# Designing a nanobody against an ArsR family regulator

The starting design is a nanobody that sits on a mostly helical surface of an ArsR family transcriptional regulator from Staphylothermus. Every structure and outcome here comes from computer prediction, with no binding measured in the lab.

Target: MDIRRVLESENDPDKLLGDILRVLAMYRKLWVSEIISEIASLRKTLGEEEVGEEQVREALYKLMNENIVVGDRRTRTTFRGSVEEYLVELNITSDLANLINRDERLRKYLTEKYEALKQLSEK

Starting nanobody: EVQLVESGGGLVQPGGSLRLSCTTSTSIFSIYLLGWYRQAPGKQRELVASIDLFGGTNYADSMKGRFTISRDNARNTVFLEMNNLTTEDTAVYYCNAFRFVRLRGAATYWGQGTQVTVSS

Co-folded model of the target and the binder:
Amino acid sequence: MDIRRVLESENDPDKLLGDILRVLAMYRKLWVSEIISEIASLRKTLGEEEVGEEQVREALYKLMNENIVVGDRRTRTTFRGSVEEYLVELNITSDLANLINRDERLRKYLTEKYEALKQLSEK
Amino acid sequence: EVQLVESGGGLVQPGGSLRLSCTTSTSIFSIYLLGWYRQAPGKQRELVASIDLFGGTNYADSMKGRFTISRDNARNTVFLEMNNLTTEDTAVYYCNAFRFVRLRGAATYWGQGTQVTVSS
Repeated sequence: MDIRRVLESENDPDKLLGDILRVLAMYRKLWVSEIISEIASLRKTLGEEEVGEEQVREALYKLMNENIVVGDRRTRTTFRGSVEEYLVELNITSDLANLINRDERLRKYLTEKYEALKQLSEK
Repeated sequence: EVQLVESGGGLVQPGGSLRLSCTTSTSIFSIYLLGWYRQAPGKQRELVASIDLFGGTNYADSMKGRFTISRDNARNTVFLEMNNLTTEDTAVYYCNAFRFVRLRGAATYWGQGTQVTVSS
């Protein structure tokens, strides 16, 4: 997988692969359900159409199969009881870190997210 | 949990220079905003400079041109270079980190501070 091409893509499915990388770069570790939620937040913040949950799962499994992310299958306690879910972590290399540091889509998302939080705290 | 350790403070003469550093316990890449604040006795803590993940900087007006912030992601370190110091720069300087956290927005972390004293 060409990570640079993925992060530069403006079209799904490569854009979705890139968004998973962006989201995991922000948080280091996320449950699959949290990744789905953060992708929805990212797309909404940038004024874009939502992506289906199954599309996110398929993209995530592709990243796992290529060892770009590492999934650790764990038992998670929910309100309805215990479920098994992957806790996912990004395998950060120097090259990936450099690409993320230059990623305009993530810059826009994080800038808007930060400004929104700052406005709320200034009331 | 993020721990921040400052170093480089001390006593300098007016017109002198100091370089402060702050090392983080986690990858600096995962921290959106790093910065330096200062607090002189009897005054409120104030921003000195900040730098975001993408290299965007923000300086308080009074520090413009005298102070330079930078970050070294490979060393998990943020720096503050302070030049042309005056007695008004005497304060405890604090490293500050802001990161986004899961589903709750954000967390802020502070170092213990390092004393900078400008005196002849």

Residues are numbered sequentially along each chain, without an antibody scheme. In CDR1, Phe29 rests on a nonpolar patch of the target, while Tyr32 and Leu33 meet the helix carrying target Tyr114. Phe54 in CDR2 lies against target Leu106 and Leu110. CDR3 places Phe100 by target Tyr114 and pairs Arg102 with target Glu34. Each mutant is built on the baseline, the best design so far, and compared with it.

1. What do F29M and Y32W do to CDR1? Phe29 touches target Ala25, Ile92, Ala97 and Ile100, and Tyr32 touches target Leu110 and Tyr114. Computed binding goes down sharply. Trp32 keeps those partners and adds target Thr111, but Met29 reaches only target Ala97 and Asn101. Flexible methionine may fill the patch poorly, though either substitution could contribute.

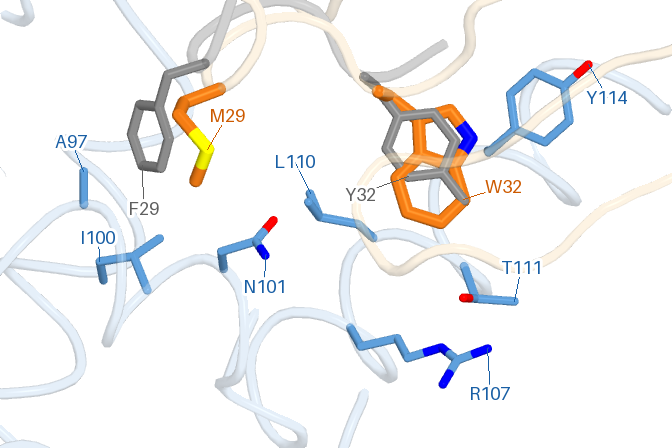
F29M and Y32W near target Ala97, Ile100, Leu110 and Tyr114, with old side chains gray, new ones orange and the target blue. Here and below, any dashes link polar atoms that lie close in one sampled model; the discussion ignores those that don't recur across predictions.

2. How do S27I and L103N fare? Ser27 has no stable partner, and Leu103 grazes target Glu34 and Glu38. The pair is predicted to weaken binding. Ile27 settles on target Ile92 and Ala97, but the nanobody shifts, taking Phe29 off those same residues and Tyr32 off target Leu110. The new hydrophobic side chain may be competing for an occupied patch.

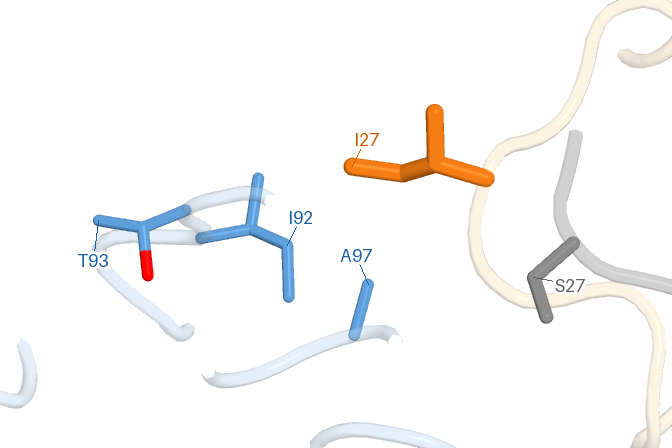
S27I beside target Ile92, Thr93 and Ala97, with the models superimposed.

3. What about Y32L with F100Y? Tyr32 lies on target Leu110 and Tyr114, which Phe100 also touches along with target Met26, Tyr27, Lys113 and Leu117. This mutant is far less likely to bind, by the model, and cannot be placed reliably. Losing a ring or adding a hydroxyl in largely nonpolar surroundings could be responsible.

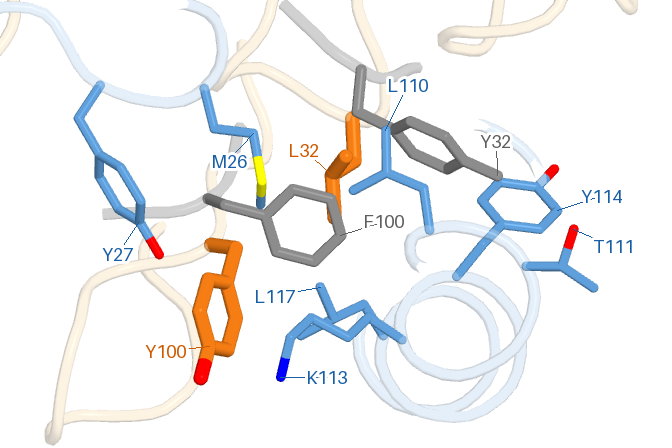
Y32L and F100Y among target Met26, Tyr27, Leu110 and Tyr114.

4. What happens with S30H and V101T? Ser30 skims target Ala25, Met26 and Arg28, and Val101 skims target Tyr27. The modelled interaction gets stronger, and both substitutions enter the baseline. His30 lies against target Ala25 and Arg28 and hydrogen bonds to the Ala25 backbone, while Thr101 stays peripheral. Histidine's reach and polar ring seem the likelier explanation, although it is not tested alone.

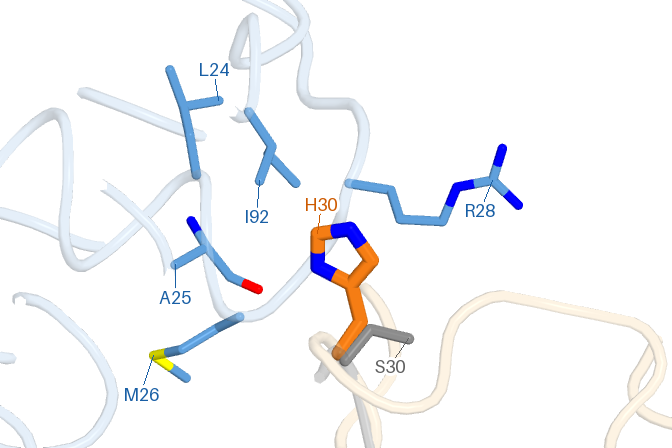
S30H beside target Ala25, Met26 and Arg28.

5. Where do L33F and R104S lead? Leu33 rests on target Tyr114, and Arg104 brushes target Leu117. They are expected to reduce affinity greatly. Phe33 still meets Tyr114 and Ser104 has no regular partner, but the nanobody moves, pulling Phe29 from target Ala25, Ile92 and Ala97. The local contacts do not explain the move.

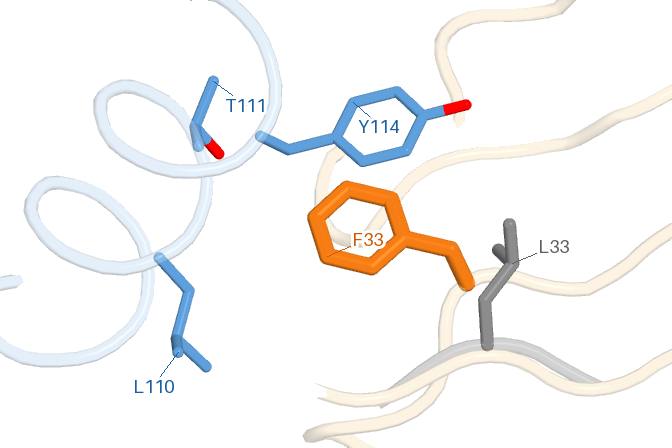
L33F near target Leu110, Thr111 and Tyr114.

6. What does L53H do on its own? Leu53 hydrogen bonds through its backbone to target Asn101. Computed binding stays about level, and the baseline is kept. His53 also hydrogen bonds to Asn101 and packs against it and target Met26. The extra contact may only offset the cost of partly burying a polar ring.

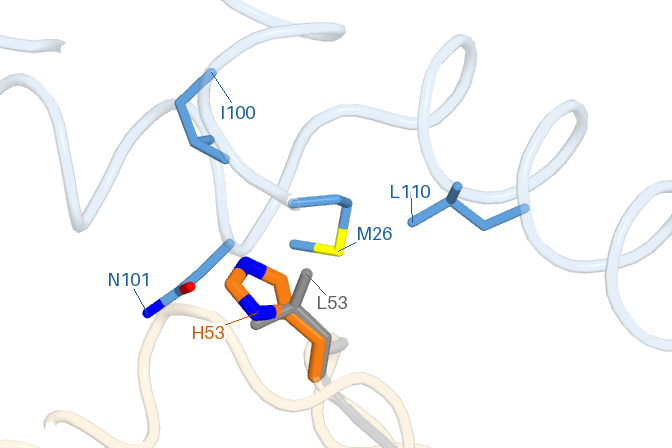
L53H near target Met26, Ile100 and Asn101.

7. How does the patch respond to F29I? Phe29 covers target Ala25, Ile92, Ala97 and Ile100. The substitution is predicted to strengthen binding and is carried forward. Ile29 touches less of the patch, keeping Ile92 and Ala97, but neighboring His30 now reaches Ile92 too. A compact, branched side chain may let the loop sit more snugly.

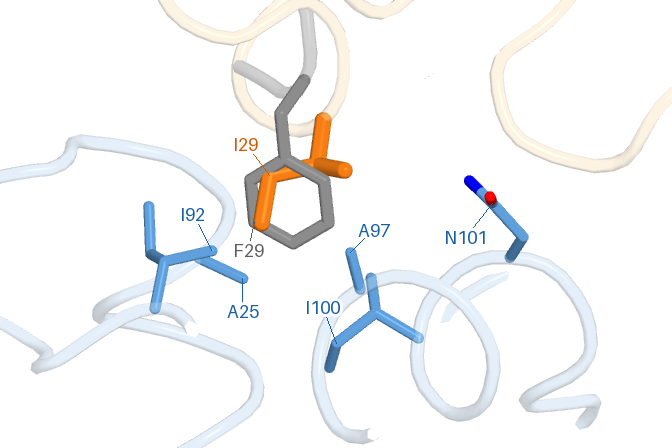
F29I beside target Ala25, Ile92, Ala97 and Ile100.

8. What comes of F54Y and F100D? Phe54 lies against target Asn101, Leu106, Arg107 and Leu110, with a backbone hydrogen bond to Arg107. Phe100 contacts target Tyr27, Leu110, Lys113, Tyr114 and Leu117. The modelled interaction gets much weaker, and no dependable pose emerges. Burying a charged aspartate is probably costly, but the added hydroxyl may matter too.

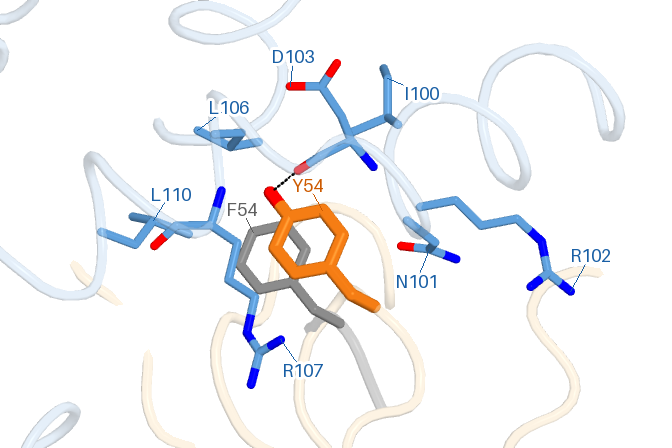
F54Y among target Asn101, Leu106, Arg107 and Leu110.

9. And F54L with L103F? Phe54 spans target Asn101, Leu106, Arg107 and Leu110, whereas Leu103 has no consistent partner. Computed binding drops steeply. Leu54 keeps Asn101 and Arg107 but loses both target leucines and the backbone hydrogen bond, while Phe103 only grazes target Glu34. Hydrophobicity alone seems insufficient at 54, where a broad ring covers more surface.

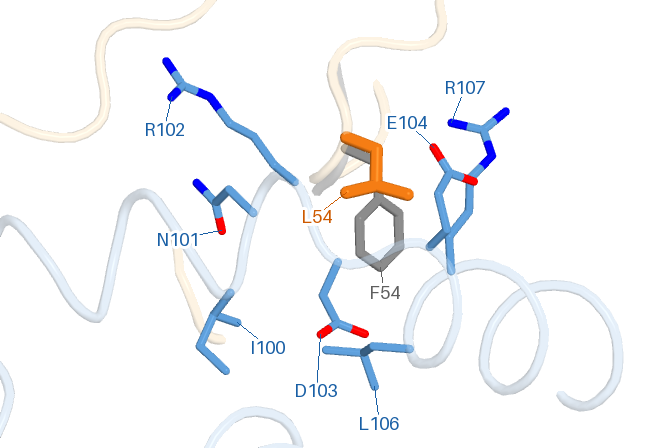
F54L near target Asn101, Leu106 and Arg107.

10. What is the effect of F54D and R99I? Phe54 occupies that same site, and Arg99 hydrogen bonds to the backbone of target Tyr27. By the model, the mutant is much less likely to bind, and its placement is uncertain. Aspartate would put charge against the target's leucines, and isoleucine has no side-chain hydrogen bond donor. Either could be the cause.

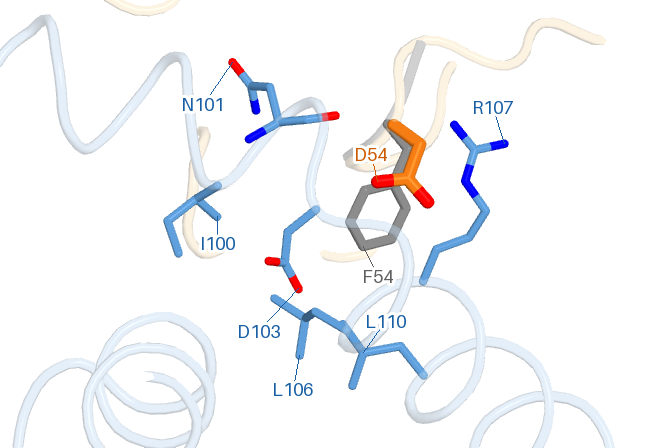
F54D near target Leu106, Arg107 and Leu110, with the models superimposed.

11. How do H30Y and R99W compare? His30 touches target Ala25, Arg28 and Ile92, and hydrogen bonds to the Ala25 backbone, as Arg99 does to that of target Tyr27. These substitutions are expected to reduce affinity. Tyr30 still meets Ala25 and Arg28, but Trp99 finds no lasting partner and both hydrogen bonds disappear. The larger rings apparently cannot replace those precisely placed polar groups.

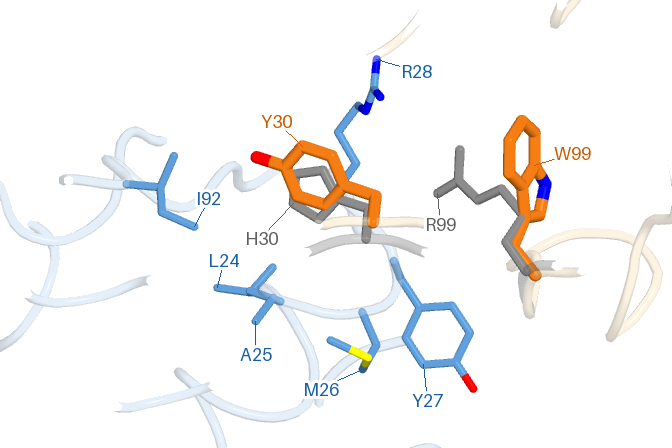
H30Y and R99W near target Ala25, Tyr27, Arg28 and Ile92.

12. What about pairing Y32W with F98L? Tyr32 and Phe98 both lean on target Tyr114, and Tyr32 also meets target Leu110. Predicted binding hardly changes, so neither is adopted. Trp32 preserves its contacts, Leu98 only brushes Tyr114, and Arg102 gains a salt bridge to target Glu38, so gains and losses may cancel. Tryptophan's acceptance here points toward Met29 as the trouble in mutant 1.

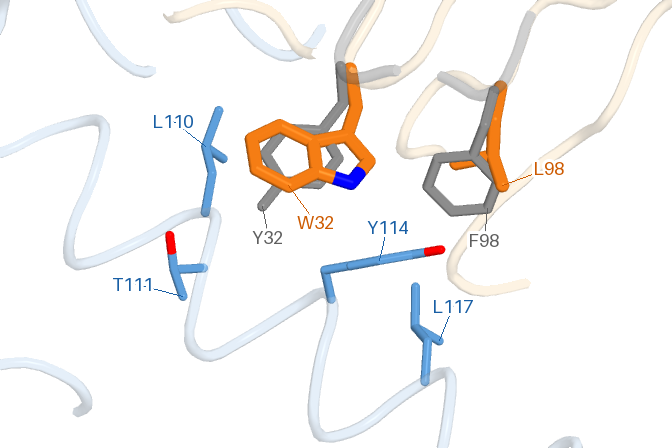
Y32W and F98L near target Leu110 and Tyr114.

13. What happens when L33F comes with R104P? Leu33 touches target Tyr114, and Arg104 now has no steady partner. The pair is expected to enhance affinity and joins the baseline. Phe33 stays on Tyr114, and Pro104 makes no lasting contact. Elsewhere, Leu53 gains target Ile100, and Arg102 gains target Tyr27 and Glu38 while leaving the like-charged target Arg76. Proline may stiffen CDR3 helpfully, though the baseline has also changed since L33F appeared in mutant 5.

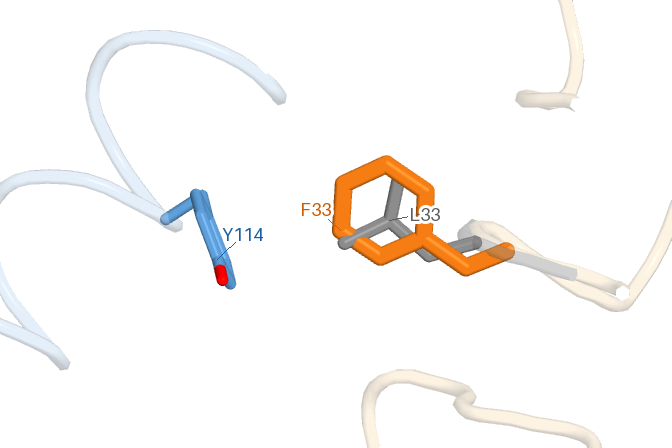
L33F beside target Tyr114.

14. How does CDR3 take F100D and T101Y? Phe100 sits among target Met26, Leu110, Lys113, Tyr114 and Leu117, while Thr101 skims target Tyr27. They are predicted to weaken binding severely, leaving no trustworthy pose. As in mutant 8, aspartate probably suits this greasy site badly despite the nearby lysine, though it again has a companion substitution.

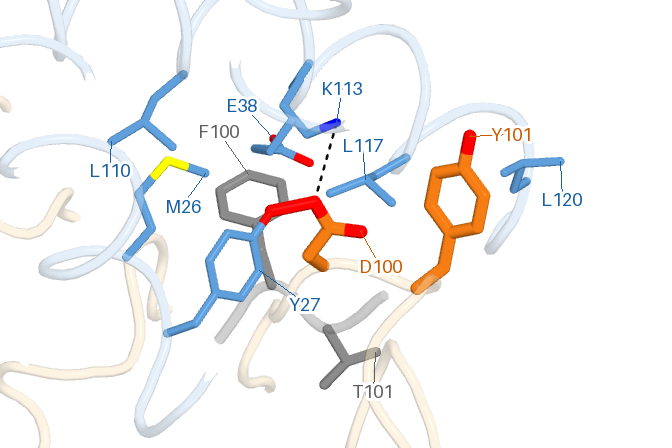
F100D and T101Y among target Met26, Tyr27, Leu110 and Leu117.

15. What do I29V and A106I bring? Ile29 now contacts target Ile92, Ala97 and Ile100, and Ala106 lightly touches target Leu117. Computed binding goes down. Val29 keeps the same partners and Ile106 presses on Leu117, but Leu53 loses target Ile100 and Arg102 stops packing against target Glu38. Valine may underfill the patch, or the bulkier Ile106 may nudge CDR3.

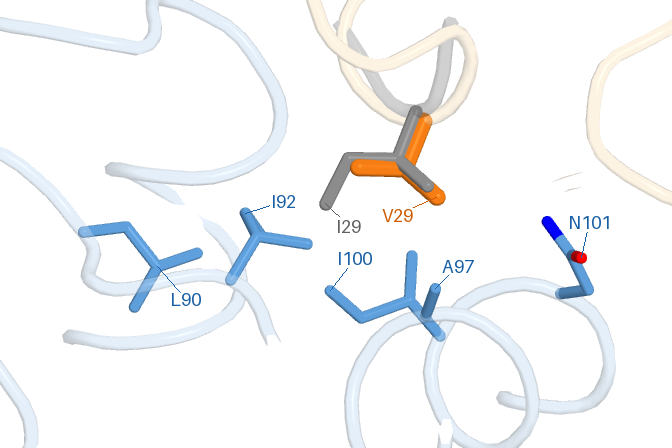
I29V beside target Ile92, Ala97 and Ile100.

16. Does G105D make a difference? Gly105 makes only glancing contact with target Leu117. The modelled interaction is about as strong as before, and glycine stays. Asp105 does lie against Leu117, but a carboxylate presumably gains little from a leucine.

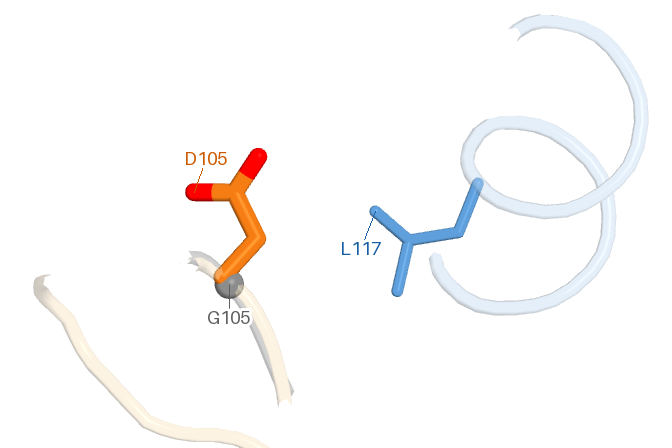
G105D beside target Leu117.

17. What follows from I29V with F98A? Ile29 rests on target Ile92, Ala97 and Ile100, and Phe98 on target Tyr114. A large loss of affinity is predicted. Val29 again holds its partners, but Ala98 loses contact, Phe33 leaves Tyr114, Tyr32 leaves target Leu110, and Arg99 loses its hydrogen bond. Comparison with mutant 15 suggests that bulk at 98 supports its neighbors.

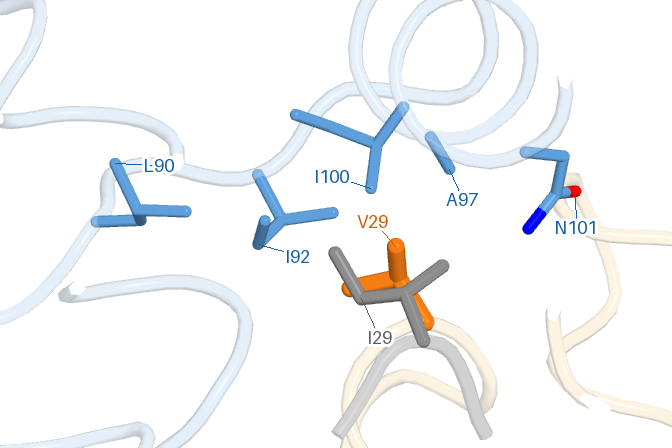
I29V near target Leu90, Ile92, Ala97 and Ile100.

18. What do the glycines of S27G and F54G do? Ser27 grazes target Ile92, and Phe54 covers target Asn101, Leu106, Arg107 and Leu110. The modelled interaction becomes far weaker. Gly54 only skims Arg107, and Gly27 skims target Ala97 and Asn101. The nanobody shifts, Ile29 leaves target Ile92 and Ala97, and His30 loses its bond to target Ala25. The missing ring probably removes an anchor, and looser loops may add to the cost.

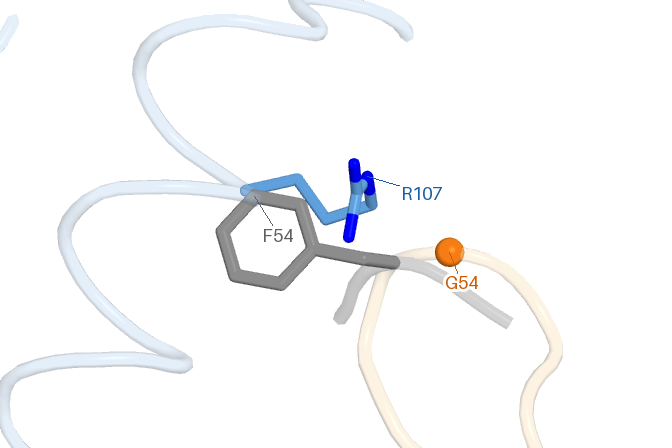
F54G beside target Arg107, with the models superimposed.

The best design overall is mutant 13, which carries F29I, S30H, L33F, V101T and R104P. Its interface is confidently modelled, and it is predicted to bind far more strongly than the starting nanobody.

Final nanobody: EVQLVESGGGLVQPGGSLRLSCTTSTSIIHIYFLGWYRQAPGKQRELVASIDLFGGTNYADSMKGRFTISRDNARNTVFLEMNNLTTEDTAVYYCNAFRFTRLPGAATYWGQGTQVTVSS

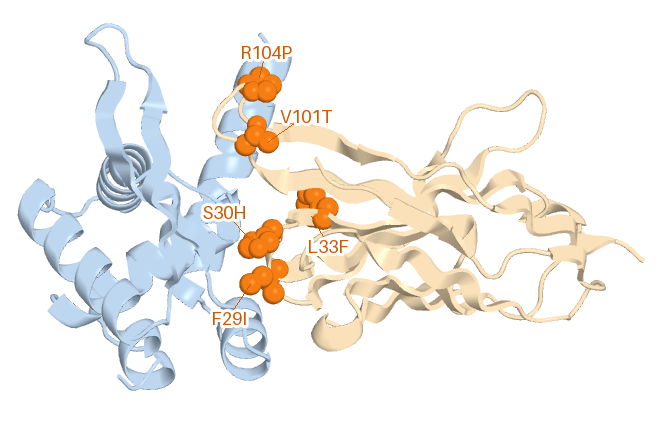
The final complex, with the target pale blue, the nanobody pale orange and side chains that differ from the start as orange spheres.

The predictions favor an interface built on hydrophobic anchors. Phe54 covers target Leu106 and Leu110, Phe100 fits among target Met26, Leu110, Tyr114 and Leu117, and compact Ile29 suits target Ile92, Ala97 and Ile100. Target Tyr114 is best surrounded by sizeable side chains, with tyrosine or tryptophan at 32, phenylalanine at 33, and phenylalanine or possibly leucine at 98.

Around these anchors, the models favor well-placed polar groups: His30 and Arg99 bonding to the backbone of target Ala25 and Tyr27, and Arg102 pairing with target Glu34 and Glu38. Proline at 104 may help shape CDR3, while 53 and 105 tolerate the polar replacements tried.

The predictions argue against shrinking Phe54, making it or Phe100 more polar, cutting 98 down to alanine, or crowding the patch under 29 from position 27. Most of that evidence comes from paired substitutions, so the blame on any single residue remains an inference.